The target is a metal-binding protein from Hyphomicrobiales, possibly a single domain of it.

Target sequence: MSDLPFSHFVRLADLPPEGRTFRIEPDARTLEALARHVDVVQIHAVCAQLKVQPTSGDGAHVTGEVAATVRQVSVVSLEAFDCDVTEFVDVQFVPESQIPAEPKGEEDEVEVNQPDPIVDGRIDLGALVTEFLTLGVDPYPRRAGEVFDAPLDDESGASPFAALGRLKDKT

Starting nanobody (VHH), numbered sequentially along the chain: QVQLQESGGGLVQPGGSLRLSCAASGSLSSITAMGWYRQAPGKQRELVAAILRSGVTNYADSVKGRFTISRDNAKNTVYLQMNSLKPEDTAVYYCTAILRLDPGDYWGQGTQVTVSS

In silico complex, binder last:
């Protein structure tokens, strides 16, 4: 837990029957907190567009996308670079009381997409944005086509390893 | 702002080992990555090994299986363990760091490694 970078609570009681779309664009201070949370050099921008639709049984369906521009360090070159993150959100929420504490019939049966809980009548879209941003950040960052050219020989282009790429074991 | 100080270079026989250290001081919480470059005379500087704050590492193909980069967070020090050294590993080795929200390039002054009989 303890410290989420930010929260954006939505009370289900406040939603119209047709649902509502939320546009979330964190401010600069929140972007700095997000960058620390996901351990990247910098987050230039985050924009989330999330529709929260009431569903039967006092639930809600959240759909949309989280987009960000993030600065990471290439593990191939040890140089910073910018990349785009896009994650699509499709999550079902139900009241916490409707989530079984102990499933009937144990074991490894077909896994059902278990809904996320609604706690105290509300959903935290800030936590959801943070979660999906974290999923979208590449744990092994590198630029496409990045080449680490270990031997700069005295003979240009004649190296038997002219097709050098990241993580190739050549000398 | 950080300052980087390398140590551990020297003269060693082929097949020998050395351990380089890079001690960091300054704004340590902002460091997101560190690594080692080397430059032999008449050659361009090349990346040898990198370690991200997450712990992910990468190595140049020429040193894979022989060199290991590691970090001691308590001492804010990054190490390069260099085994099975070869004459072609002879170079000045430089430590470098990348900081969050800082476009600056941070480098140590370099330490000489010489592999010769």
């Amino acid at each position: 837990m303890s410290d989420l970078p930010f929260s954006h609570f939505v009370r289900l009681a406040d939603l119209p029957p047709e649902g509502r779309t939320f546009r979330i664009e964190p401010d600069a201070r929140t972007l700095e907190a997000l960058a620390r949370h996901v351990d990247v050099v910098q987050i230039h921008a985050v924009c989330a567009q999330l529709k929260v639709q009431p569903t039967s049984g006092d639930g809600a369906h959240v759909t949309g996308e989280v987009a960000a521009t993030v600065r990471q360090v290439s593990v191939v070159s040890l140089e910073a670079f910018d990349c785009d993150v896009t994650e699509f959100v499709d999550v079902q929420f139900v009241p916490e009381s409707q989530i079984p504490a102990e499933p009937k019939g144990e074991e490894d049966e077909v896994e059902v997409n278990q809904p996320d809980p609604i706690v105290d009548g509300r959903i935290d879209l800030g936590a959801l944005v943070t979660e999906f941003l974290t999923l979208g950040v590449d744990p092994y960052p590198r630029r496409a086509g990045e080449v680490f050219d270990a031997p700069l020989d005295d003979e240009s282009g004649a190296s038997p390893f002219a097709a050098l790429g990241r993580l190739k074991d050549k000398t | 702002q950080v300052q980087l100080q390398e140590s551990g270079g020297g003269l060693v026989q082929p097949g020998g080992s050395l351990r380089l250290s890079c001690a960091a001081s300054g704004s340590l919480s902002s460091i997101t990555a560190m690594g080692w470059y080397r430059q032999a005379p008449g050659k361009q500087r090349e990346l040898v090994a990198a370690i991200l704050r997450s712990g992910v590492t990468n190595y140049a193909d020429s040193v894979k299986g022989r060199f290991t980069i590691s970090r001691d967070n308590a001492k804010n020090t990054v190490y390069l363990q260099m085994n099975s050294l070869k004459p072609e590993d002879t170079a000045v080795y430089y430590c470098t760091a990348i900081l969050r929200l800082d476009p600056g390039d941070y480098w140590g002054q370099g330490t000489q490694v010489t592999v010769s009989s």

All structures and outcomes here were predicted computationally, and none was tested by experiment.

## Mutant 1: R53N/I98T

In the starting design, R53 of CDR2 formed a salt bridge with target D39, and I98 of CDR3 lay against target V73. Predicted binding was reduced, and the mutant could not be placed reliably. Losing the charge pair, making a hydrophobic contact more polar, or both could have been responsible.

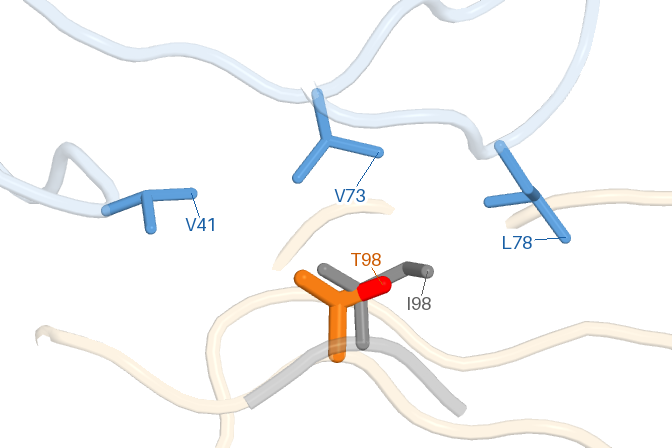
I98T near target V41, V73 and L78, with the old side chain gray, the new one orange and target residues blue. The close-ups each come from a single predicted structure, whose polar contacts are dashed; the text follows the consensus of the predictions, so the two can differ.

## Mutant 2: L52F

L52 in CDR2 sat among target V73, V75 and P141. With phenylalanine there, the design came out far behind the starting one in the prediction and had no dependable pose. A rigid ring probably fitted this hydrophobic patch less well than leucine did.

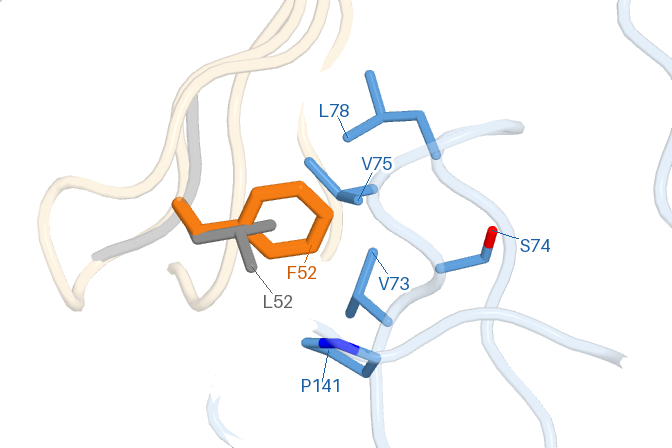
L52F overlaid on the earlier pose, with target V73, V75 and P141.

## Mutant 3: L52F/V56I/T57I

The same phenylalanine was combined with two more CDR2 substitutions. V56 had touched target V75 and Y140, while T57 only grazed V75. Predicted binding was reduced relative to the start, though less severely than with L52F alone. The pose remained uncertain, so the contacts could not explain the smaller loss.

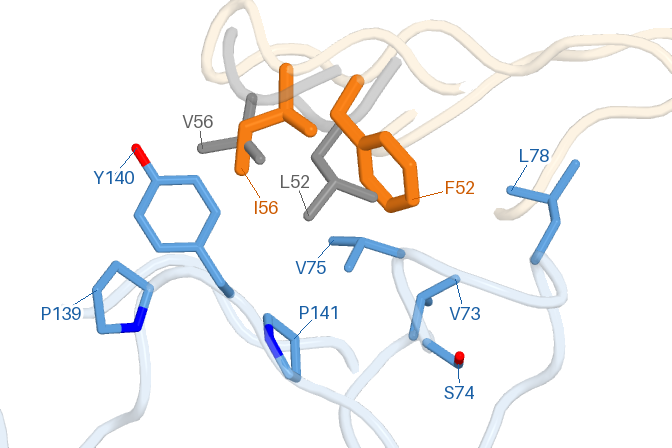
L52F and V56I beside target V73, V75, Y140 and P141.

## Mutant 4: T32W

T32 in CDR1 rested against target V41. Tryptophan greatly reduced predicted binding and left no convincing pose. The indole was likely too large for the space beside that valine.

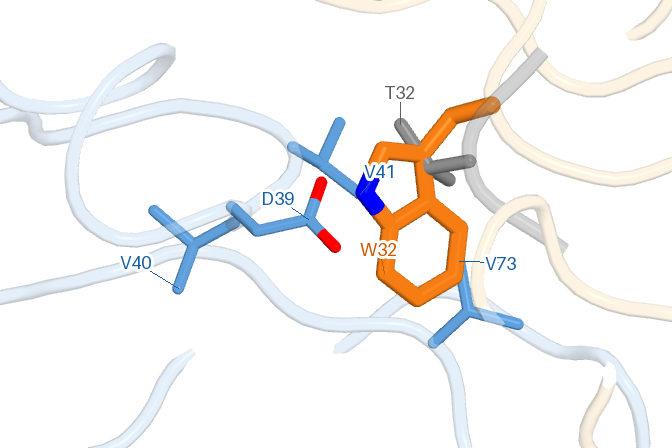
T32W with target D39, V40, V41 and V73.

## Mutant 5: M34S/V56I/D105R

M34 in CDR1 had only brushed target L78, V56 touched target V75 and Y140, and D105 in CDR3 had no lasting contact. This mutant came out ahead in the prediction and became the current lead.

I56 lay against target Y140 and F148, and R105 hydrogen-bonded to the backbone of target L78. S34 stayed marginal, and binder L101 lost its contact with target E32. Arginine's reach and isoleucine's extra carbon both plausibly helped, but neither was tested alone.

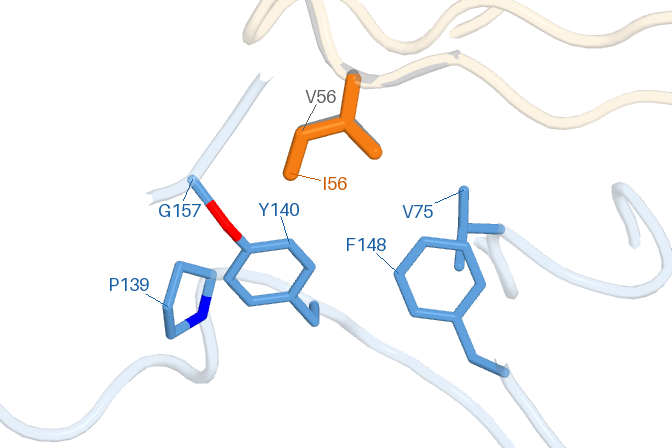
V56I near target V75, Y140 and F148, with the old binder overlaid on the new pose.

## Mutant 6: A50W

A50 in CDR2 met target L78 with just a methyl group. The tryptophan mutant fell far behind the current lead in the prediction, with no reliable placement. The two proteins probably approached too closely here to admit a large side chain.

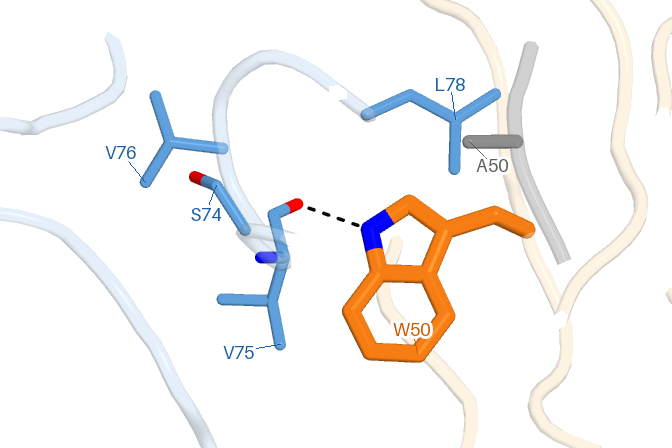
A50W with target S74, V75, V76 and L78.

## Mutant 7: S34F/L52V/R105V

In the current lead, S34 grazed target L78, L52 touched target V75 and P141, and R105 bonded to the L78 backbone. Predicted binding was sharply reduced, and the pose was unresolved. Valine could not supply the side-chain hydrogen bond at 105 and had less reach at 52, while a ring at 34 may have crowded the nanobody's interior. Their effects could not be separated.

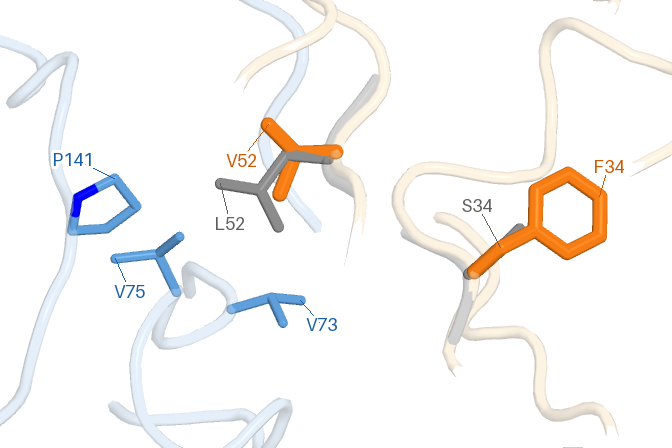
L52V and S34F overlaid on the earlier pose, with target V73, V75 and P141.

## Mutant 8: A33L/N58L

A33 in CDR1 touched target V73. N58 in CDR2 hydrogen-bonded to the backbone of target V75 and also contacted V75 and F148. The prediction put the double leucine mutant far behind, without a trustworthy pose. Leucine may have overfilled position 33, and at 58 it removed a polar group that had a partner.

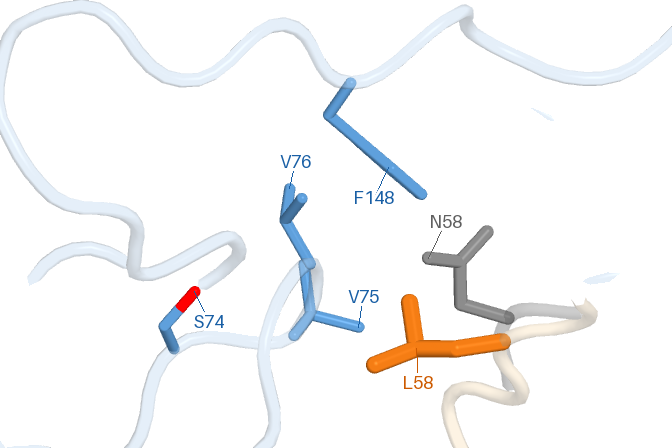
N58L overlaid on the earlier pose, near target V75, V76 and F148.

## Mutant 9: I56W/I98L/R100Q

I56 contacted target Y140 and F148, and I98 contacted target V73 and L78. R100 in CDR3 ran along target A35, R36 and V41 and formed a salt bridge with D39. Predicted binding was greatly reduced, and no pose was well supported. The lost charge was one possible cause, alongside added bulk at 56 and different branching at 98.

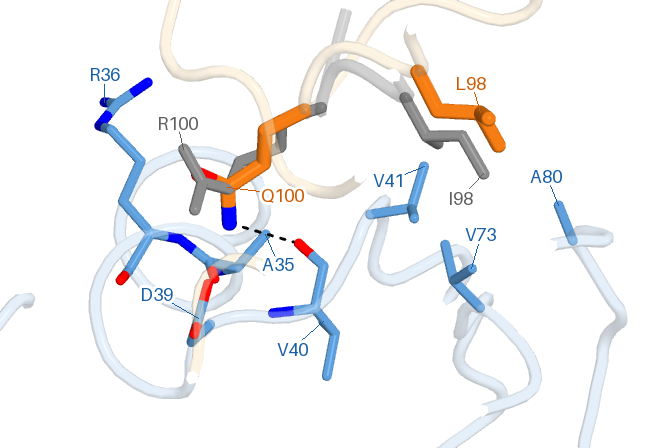
R100Q and I98L with target A35, R36, D39, V41 and V73.

## Mutant 10: T32I

In the current lead, T32 made only glancing contact with target D39, V41 and V73. Isoleucine improved predicted binding, and this mutant became the current lead.

I32 settled against target D39, V40 and V41, and binder L101 regained target E32. Isoleucine kept threonine's branched shape while replacing the hydroxyl with an ethyl group. That modest hydrophobic extension apparently filled a space that tryptophan had overfilled.

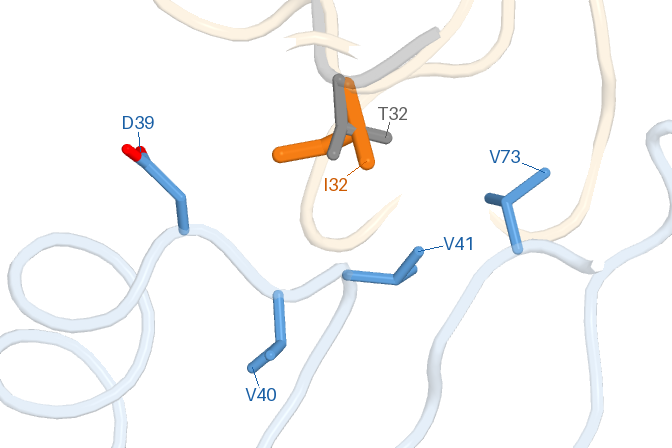
T32I with target D39, V40, V41 and V73.

## Mutant 11: R105K

R105 donated a hydrogen bond to the backbone of target L78. With lysine, predicted binding was essentially unchanged, so the current lead kept arginine.

K105 preserved that bond, lay against L78 and added a salt bridge to target E79. Elsewhere, binder D61 came near the like-charged target D149, and binder R100 lost contact with target A35. These changes may have offset the new salt bridge, or it may have been worth little.

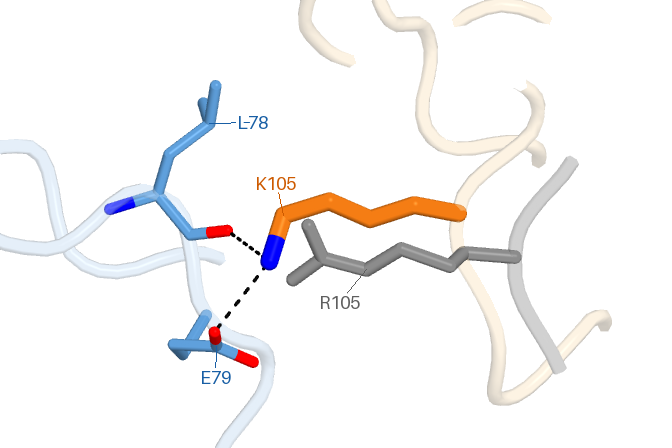
R105K beside target L78 and E79.

## Mutant 12: N58D/L101F

N58 bonded to the backbone of target V75 and touched V75 and F148. L101 in CDR3 contacted target E32 and Q42 and shared a backbone-to-backbone hydrogen bond with V41. The pair came out ahead in the prediction, and both substitutions entered the current lead.

F101 kept leucine's interactions and also lay against target A35, R36 and V41. D58 hydrogen-bonded to target Y140 instead of V75 and stayed against F148. The pose shifted, bringing binder L47 and A60 to target F148, and binder A50 to target V75. The ring's wider coverage of the target helix was a plausible source of the gain, though the shift may also have contributed.

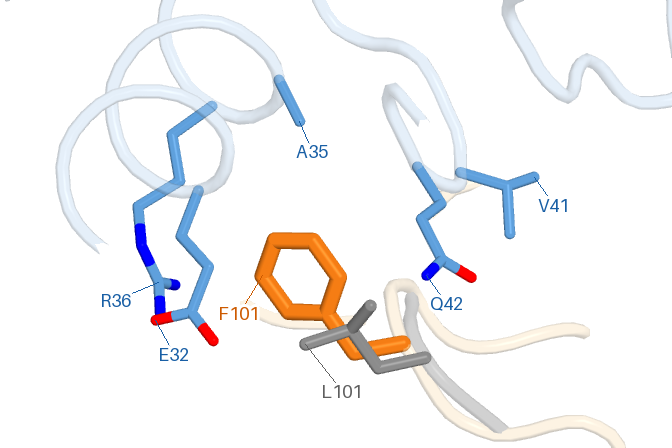
L101F with target E32, A35, R36, V41 and Q42, the old binder overlaid on the new pose.

## Mutant 13: I98T/F101L

I98 touched target V73 and L78, while F101 spanned target E32, A35, R36, V41 and Q42. Predicted binding was reduced against the current lead.

T98 kept V73 but lost L78, and L101 held no persistent contact, although leucine had made contacts in earlier leads. Binder R100 was no longer near the like-charged target R36, but any relief was evidently insufficient. Lost nonpolar contact at either substituted position could account for the decline.

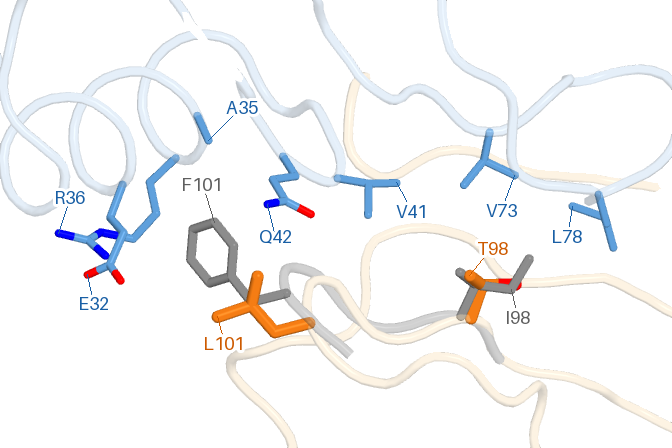
F101L and I98T with target E32, A35, R36, V41, Q42, V73 and L78.

## Mutant 14: G35E/F101W

Binder G35 in CDR1 made faint contact with target L78, and F101 covered the target helix at E32, A35 and R36, along with V41 and Q42. This mutant came out far behind in the prediction and could not be positioned with confidence. Glutamate may have forced a charge against L78, or tryptophan may have outgrown the phenylalanine site.

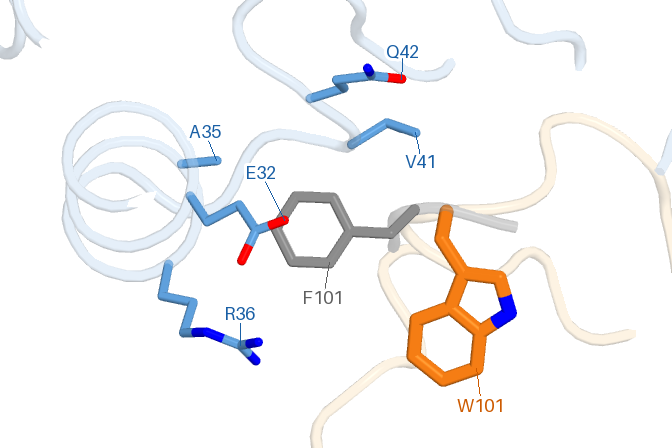
F101W overlaid on the earlier pose, with target E32, A35, R36, V41 and Q42.

## Mutant 15: D58A/I98T/F101Y

D58 bonded to target Y140 and touched F148, I98 met target V73 and L78, and F101 lay between the target helix and V41. Together the substitutions strongly reduced predicted binding.

A58 touched target V75 and F148 but lacked the hydrogen bond, and T98 again lost L78. Y101 retained only target E32 and Q42, without the backbone bond to V41, and binder R100 again left target R36. Tyrosine's hydroxyl may have kept the ring from seating, but all three positions had lost interactions.

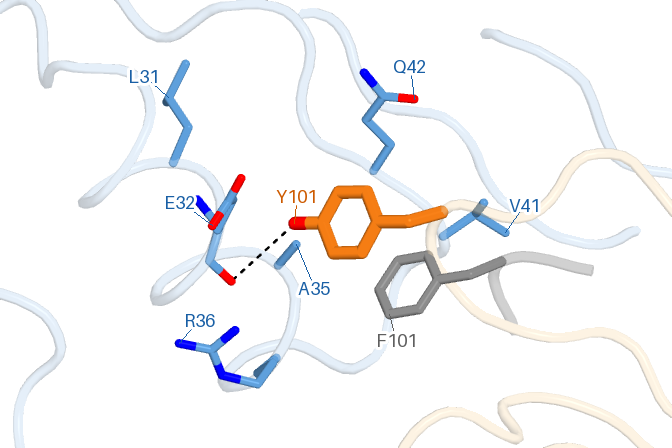
F101Y near target E32, A35, R36, V41 and Q42.

## Mutant 16: L52A

L52 contacted target V73, V75 and P141. Trimming it to alanine left the design far behind in the prediction, with no credible pose. A methyl group probably left the patch underfilled. Together with L52F, this suggested a site closely matched to leucine's size and shape.

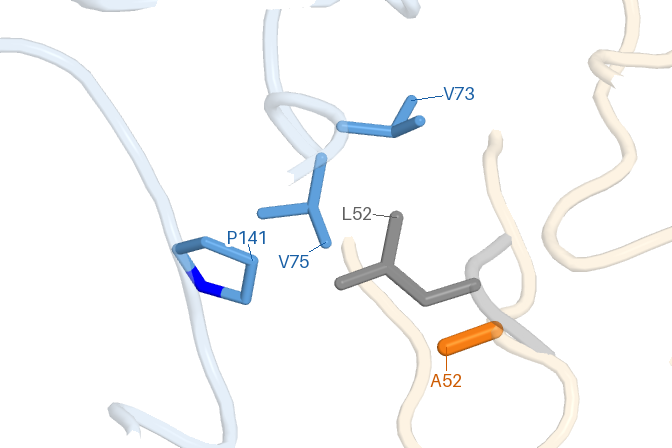
L52A with target V73, V75 and P141.

## Mutant 17: T57I/D58N/G104N

T57 skimmed target V75 and Y140, D58 bonded to Y140 and touched F148, and G104 in CDR3 had no regular target contact. Predicted binding stayed about the same, and the current lead was retained.

N58 returned to the V75 backbone, I57 remained peripheral, and N104 found no partner. The pose shifted, and binder A50, I98 and F101 lost side-chain contact with target V75, L78 and V41, respectively. Either polar residue seemed workable at 58, which hinted, without isolating it, that F101 had supplied the gain in mutant 12.

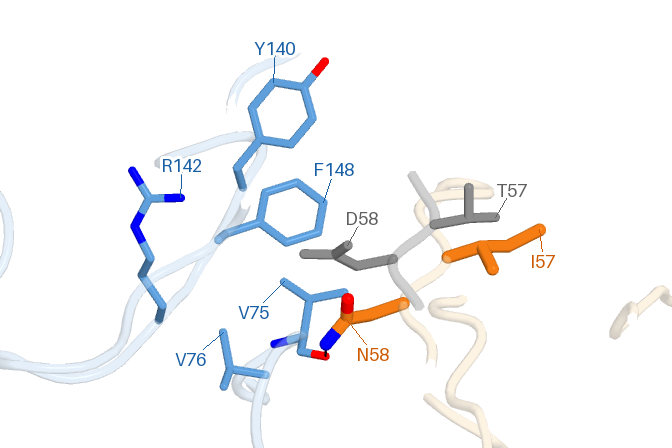
D58N and T57I near target V75, Y140 and F148.

## Mutant 18: G35M/A50L/T96L

Binder G35 and T96, the latter in CDR3, each just reached target L78, while A50 touched target V75 and L78. Enlarging all three greatly reduced predicted binding and left the pose undetermined. As with A50W, crowding around L78 was the likely explanation, even though the new side chains were hydrophobic.

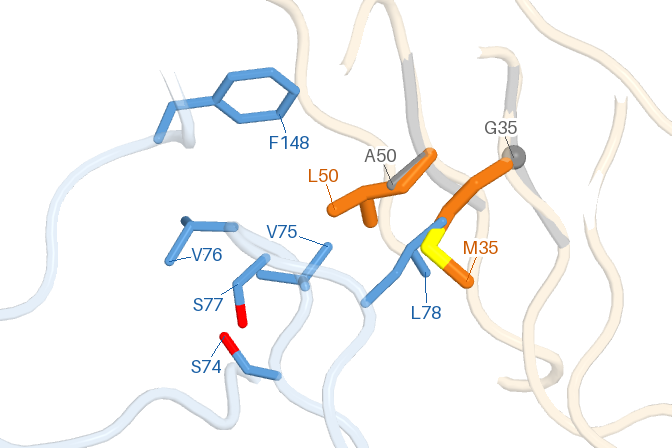
A50L and G35M overlaid on the earlier pose, with target V75, S77, L78 and F148.

## Final design and target preferences

The best design was mutant 12, carrying T32I/M34S/V56I/N58D/L101F/D105R. It came out far ahead of the start in the prediction, with a confidently modelled interface.

Final sequence: QVQLQESGGGLVQPGGSLRLSCAASGSLSSIIASGWYRQAPGKQRELVAAILRSGITDYADSVKGRFTISRDNAKNTVYLQMNSLKPEDTAVYYCTAILRFDPGRYWGQGTQVTVSS

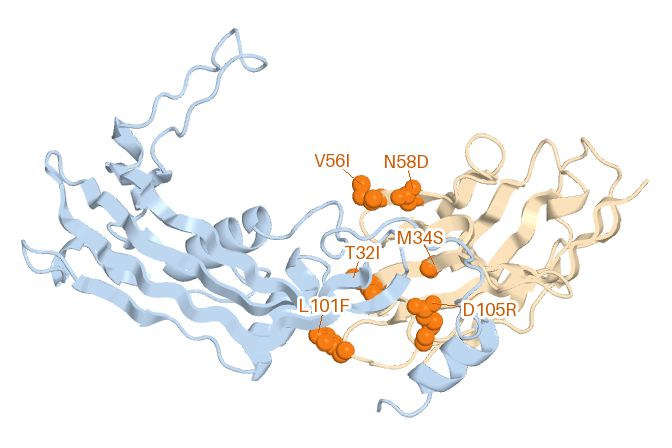
The final complex, with the target pale blue, the binder pale orange and side chains that differ from the start as orange spheres.

The predictions favored a close hydrophobic fit to target V73, V75 and L78. Binder L52 tolerated neither alanine nor phenylalanine, and every mutant that replaced I98 or enlarged A33, G35 or A50 fell behind, mostly in combination with other substitutions. The framework extended the interface, with Y37 bonding to the target S77 backbone and L47 touching target S77, L78, F148 and D149.

Around target D39 to V41, the predictions favored isoleucine at binder position 32, the only gain traced to a single substitution. The best design also had phenylalanine at 101 against the target helix, isoleucine at 56 against target Y140, and salt bridges from R53 and R100 to target D39. Aspartate or asparagine supplied a hydrogen bond at 58, and arginine or lysine reached the target L78 backbone from 105.

The changes to avoid, by these predictions, were large additions of bulk in tight spaces and removal of those polar partners. Every mutant that introduced tryptophan came out far behind.